Mutating a nanobody against a HicB family antitoxin

The target is a HicB family antitoxin from a type II toxin-antitoxin system in Tissierellia, or possibly one domain of that protein. The site combines strands and loops that carry several acidic side chains with a partly hydrophobic helical stretch.

Target sequence: MFVVYPAIFLKGFDGGYTVNVPDLDGCLTEGKNLYEAFEMAEDAICSYLFEHYIDKIAFPPASDISNIEIKLDEEEKLIFDLSGSFISYVHANVGEFIKRSENKAVKKTLSIPSYLNEIGISKGVNFSQILQDALKNEFNLS

Starting nanobody: QVQLVETGGGLVQPGGSLRLSCTASGFSVSLFTMTWYRQAPGKQRELVAVISFNEGKRNYTDSVRGRFTISRDNTKNMVYLQMNSLKPEDTAVYYCNVALGKSWGQGTQVTVSS

The two are predicted to dock like this:
Amino acid sequence: MFVVYPAIFLKGFDGGYTVNVPDLDGCLTEGKNLYEAFEMAEDAICSYLFEHYIDKIAFPPASDISNIEIKLDEEEKLIFDLSGSFISYVHANVGEFIKRSENKAVKKTLSIPSYLNEIGISKGVNFSQILQDALKNEFNLS
Amino acid sequence: QVQLVETGGGLVQPGGSLRLSCTASGFSVSLFTMTWYRQAPGKQRELVAVISFNEGKRNYTDSVRGRFTISRDNTKNMVYLQMNSLKPEDTAVYYCNVALGKSWGQGTQVTVSS
């Protein structure tokens, strides 16, 4: 699941960038340099759209980049340097982000017989690893 | 969900000092350029101070430069505004926000009056 959105990269006077995605209201991030700004923008788009995915809401349509302008009022010019600011498309692999999010560890509260618990503690076993290995075997996974 | 809670306002005499605090939740202040704004009765909200995301550079509107200091504490997820040499024209509701943020807290009232 791949997406592309135009994003506004506003250069701060400290050499970093604030990035906002006009089509994704409230999608805002910062990066210390240009490379990090693109990485953070991709992650911000994925995080924003992950909420839509969970809620089963359609993704907002992407604007044509030619319809986007950088507009700074007089106060924003105290924050950002217009001459170093630009607009660019940012692509994101939302599908891969979802897969990585589903693979994060979760807590499970389980009950096991006390004698198994006592043996496991005395032998110093990793209960979480044993459970993972057993589930992978049950599902024929590696 | 982004939330911003401003505290530390109050009544103070001209020449006095106050320290405002902004507690953020739903995001880390260390990852964003943070701002203070103020709004006097009958006026539009105006920028007061900025602390940059990268390297913590600070900027101020001319009316407060040299009197106000913005800072942040990343371990407490807080932003501060130290206000010294307060003047009656500093009377306003003060708000913190991320740069370009559209969600505002309730603000904290600062009143400078003899």

Residues are numbered sequentially along each chain, not by an antibody scheme. All structures and outcomes here are computed predictions, and none has been tested by experiment.

At the start, the nanobody's CDR1 meets target E30, and CDR2 gathers around target D14 and K32. Framework residue L47 rests against the target's helix, while CDR3 reaches target L10, D25, L28 and F80. Each variant is built on the best design so far, called the working design, and compared with it.

Q: What does L31S+F53L do in CDR1 and CDR2?

A: It is a predicted gain, and both mutations enter the working design. Binder position 31 only grazes target E30, as either leucine or serine. At 53, leucine keeps the phenylalanine's packing against target E30, G31 and K32 and adds a backbone hydrogen bond to target D14. A smaller side chain may let the loop settle better, but neither mutation can be credited alone.

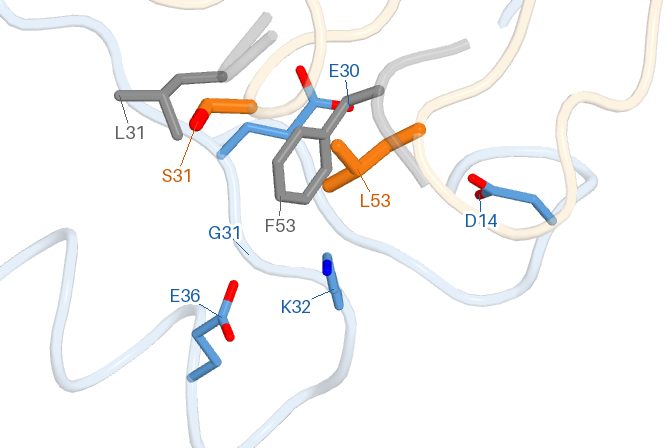
L31S+F53L near target D14, E30, G31 and K32, with old side chains in gray, new ones in orange and target residues in blue. Here and below, any dashes link polar atoms that lie close in one sampled model; the text counts only contacts that most of the models share.

Q: How does K102R fare in CDR3?

A: The prediction is essentially unchanged, so K102 stays. Either positive side chain forms a salt bridge with target D25. Elsewhere, binder N54 stops packing against target K32, at no evident cost.

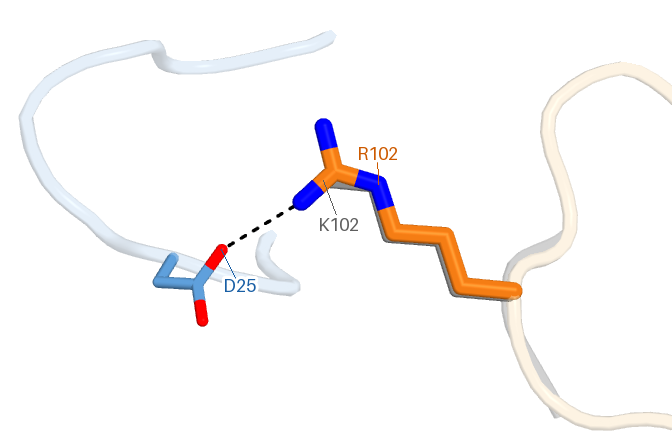
K102R beside target D25.

Q: What about A99V, also in CDR3?

A: It is computed to be favorable and is carried forward. Alanine hardly reaches target T18, L28, I79 and F80, whereas valine packs against I79 and F80. Its extra methyl groups probably fill space beside these hydrophobic residues.

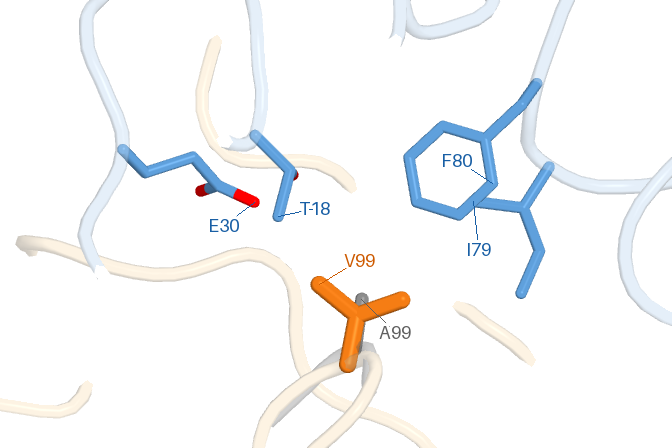
A99V with target T18, E30, I79 and F80.

Q: What happens next door with L100W+G101D?

A: The result is a predicted loss, and the pair is dropped. Tryptophan keeps the leucine's contacts with target L28 and F80 and adds target L10 and N20, while position 101 still only brushes L28. However, binder K102 loses its salt bridge to target D25, and binder L53 comes away from target G31. The bulky ring may shift the fit, or the aspartate may be unwelcome near an acidic surface.

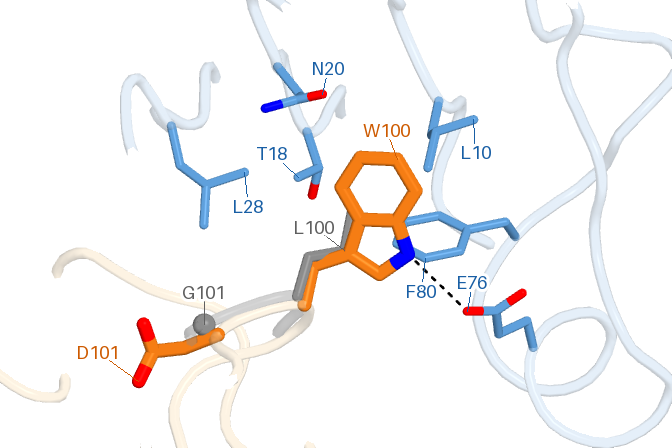
L100W+G101D with target L10, N20, L28 and F80.

Q: What does N54D do in CDR2?

A: It is computed to be unfavorable, so N54 remains. Asparagine hydrogen bonds to the backbone of target D14 and K32, and its own backbone also bonds to D14. Aspartate gains a salt bridge with K32 but gives up those bonds and the packing on D14. A likely reason is that its side chain cannot donate hydrogen bonds and brings negative charge toward D14.

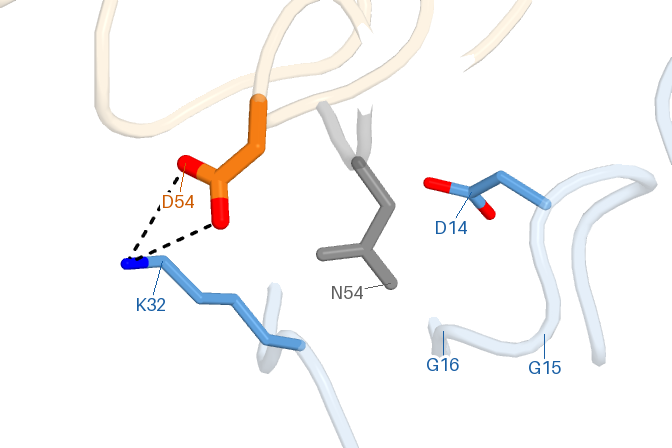
N54D with target D14, G15, G16 and K32.

Q: How does K57I+L100H, spanning CDR2 and CDR3, turn out?

A: It brings a large predicted loss, and neither mutation is kept. Isoleucine retains the lysine's contact with target D14 but not F13, and binder V50 and S52 lose F13 too. Histidine trades the leucine's packing on target L28 and F80 for a hydrogen bond to target E76. Lost hydrophobic contact is a plausible cause, though the blame cannot be divided between the mutations.

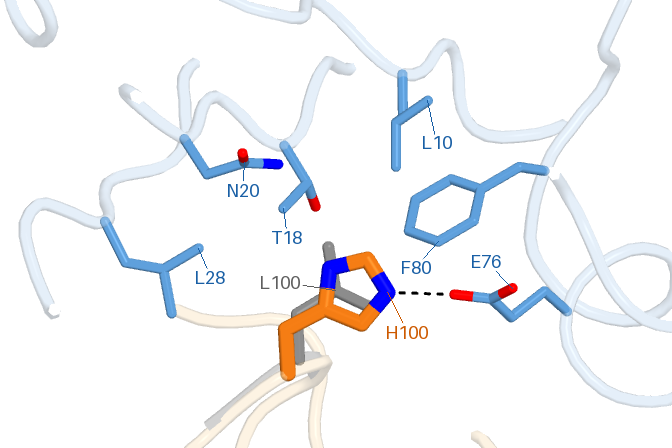
L100H with target L28, E76 and F80.

Q: What comes of S52W in CDR2?

A: This is a predicted gain, and W52 joins the working design. Like serine, tryptophan lies against target F13 and D14, but it also reaches target I79, packing on it and hydrogen bonding to its backbone. Bridging the target's loop and helix seems to outweigh the loss of binder V50's contact with F13 and binder N59's hydrogen bond to the backbone of target L78.

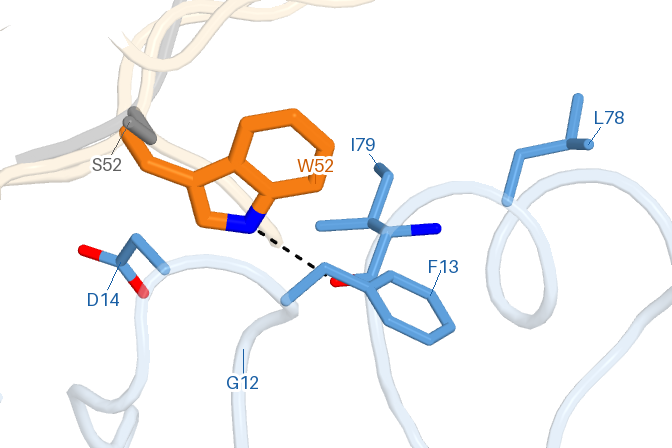
S52W with target F13, D14, L78 and I79.

Q: Back in CDR3, what does V99Q do?

A: It is computed to be strongly unfavorable, and valine stays. Glutamine still touches target T18 but leaves I79 and F80, while binder L53 loses its packing on target E30. Together with the alanine comparison, this suggests that position 99 needs a nonpolar side chain large enough to meet the hydrophobic patch.

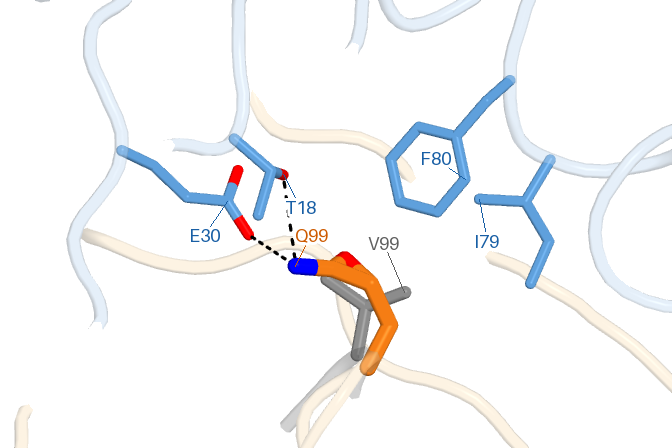
V99Q with target T18, E30, I79 and F80.

Q: What is the effect of G101S in the same loop?

A: The prediction holds about level, and G101 is retained. Both residues merely skim target L28, and the loss of binder V99's contact with target T18 makes little apparent difference.

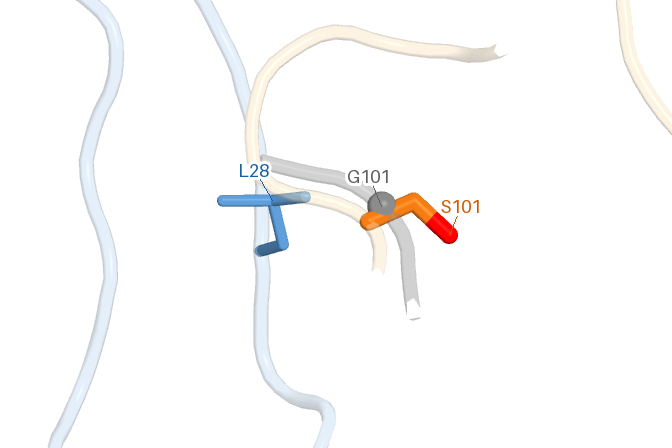
G101S beside target L28.

Q: How does N59R fare in CDR2?

A: It is computed to be neutral and is not adopted. Asparagine now scarcely meets target L78, whereas arginine packs against target F13 and L78 and hydrogen bonds to the L78 backbone. The contacts do not explain why no gain follows.

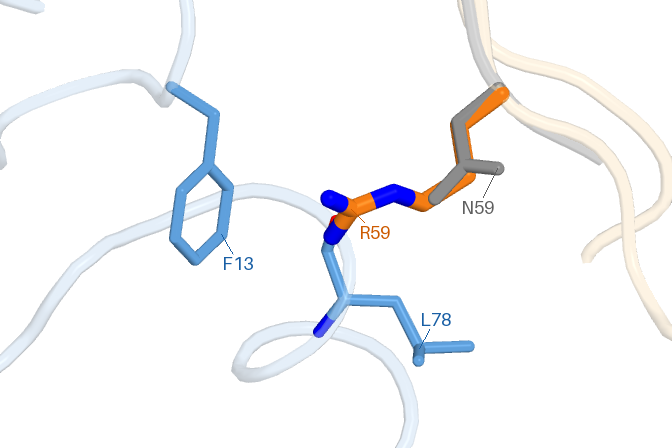
N59R with target F13 and L78.

Q: What does T33K do in CDR1?

A: A large predicted loss follows, so T33 stays. Threonine hydrogen bonds to target E30 through both backbone and side chain. Lysine keeps the backbone bond, forms a salt bridge with E30, hydrogen bonds to target T18 and packs on target E30 and F80. These contacts look attractive, but fitting a long, charged side chain into the interface may cost more than they return.

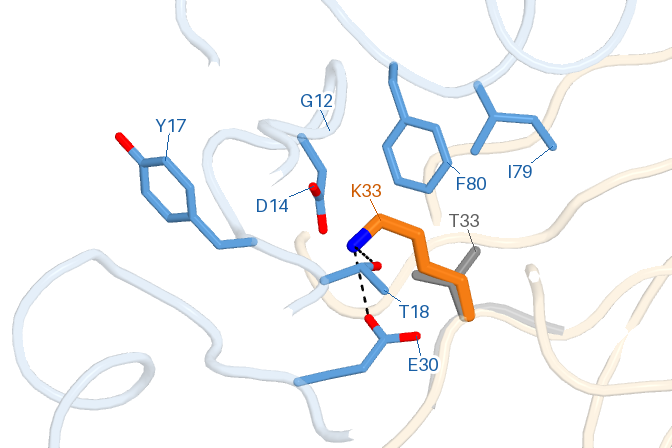
T33K with target T18, E30 and F80.

Q: And S31G, nearby in CDR1?

A: There is no real predicted change, and the working design keeps S31. With or without a side chain, this position makes only glancing contact with target E30.

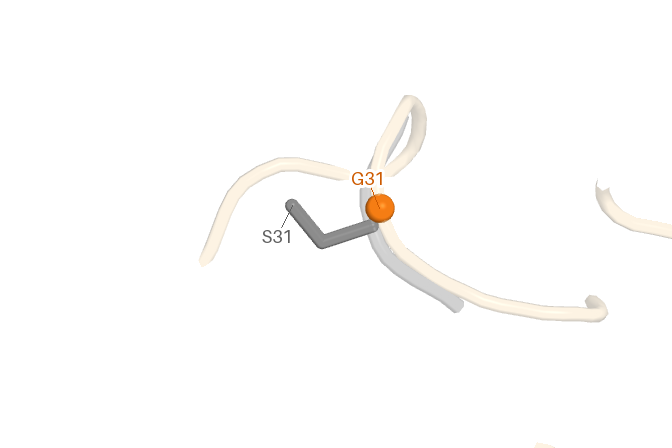
S31G, with no target residue close enough to be drawn.

Q: What happens with T33R?

A: It is computed to be strongly unfavorable and is discarded. Arginine keeps the backbone bond to target E30 and replaces threonine's side-chain hydrogen bond with salt bridges to target D14 and E30. It also hydrogen bonds to target G16 and T18 and packs on target Y17. Meanwhile, binder K57 loses target F13 and binder V99 loses T18. Since lysine also fares badly, the position probably suits a short, uncharged residue despite the acids around it.

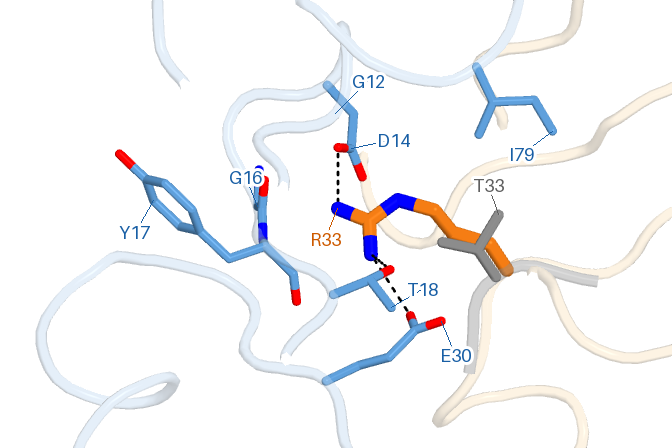
T33R with target D14, G16, Y17, T18 and E30.

Q: What does N59L do in CDR2?

A: The computed result is about the same, so N59 remains. Leucine reaches target L78 no better than asparagine does, while binder L47 loses its packing on L78 and binder V99 loses target T18. Position 59 appears to tolerate quite different chemistry.

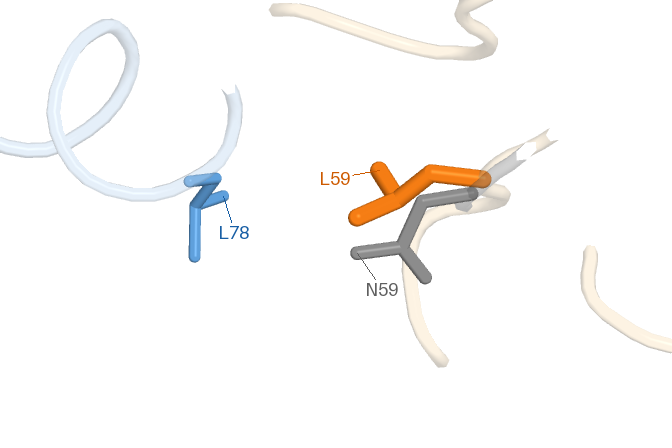
N59L beside target L78.

Q: How does K57L+G101S turn out across CDR2 and CDR3?

A: It yields neither a predicted gain nor a loss, and the working design stands. Leucine packs on target F13 and D14 as lysine does, which suggests that charge at 57 is dispensable. Position 101 stays at the fringe of target L28, and binder L53 loses its packing on target E30.

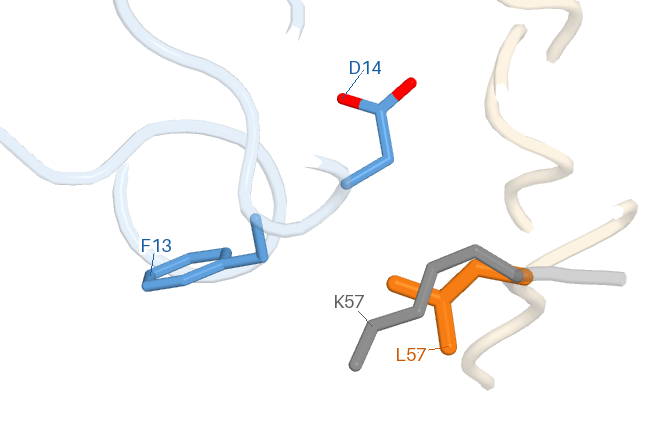
K57L with target F13 and D14.

The best design overall carries L31S+S52W+F53L+A99V. It is a large predicted gain over the start, and its interface is modelled with confidence.

Final nanobody: QVQLVETGGGLVQPGGSLRLSCTASGFSVSSFTMTWYRQAPGKQRELVAVIWLNEGKRNYTDSVRGRFTISRDNTKNMVYLQMNSLKPEDTAVYYCNVVLGKSWGQGTQVTVSS

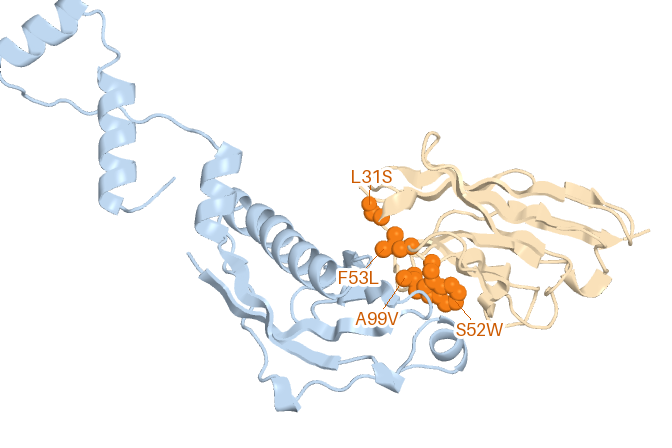
The final complex, with the target in pale blue, the nanobody in pale orange and side chains that differ from the start as orange spheres.

The predictions favor a binder that covers this target's hydrophobic residues. That means a large aromatic at binder position 52 spanning target F13 and I79, and a compact nonpolar residue at 99 against target I79 and F80. The favored design also keeps leucine at 100 on target L28 and F80, framework L47 on the helix, and a positive residue at 102 facing target D25.

Around target D14, E30 and K32, the predictions favor short, neutral hydrogen bonders, namely threonine at binder position 33 and asparagine at 54, with L53 packed alongside. Binder positions 31 and 59 look forgiving. The changes to avoid are long positive side chains at 33, aspartate at 54 and glutamine at 99, even where a new salt bridge appears. Tryptophan or histidine at 100 also looks risky, although each is seen only alongside another mutation.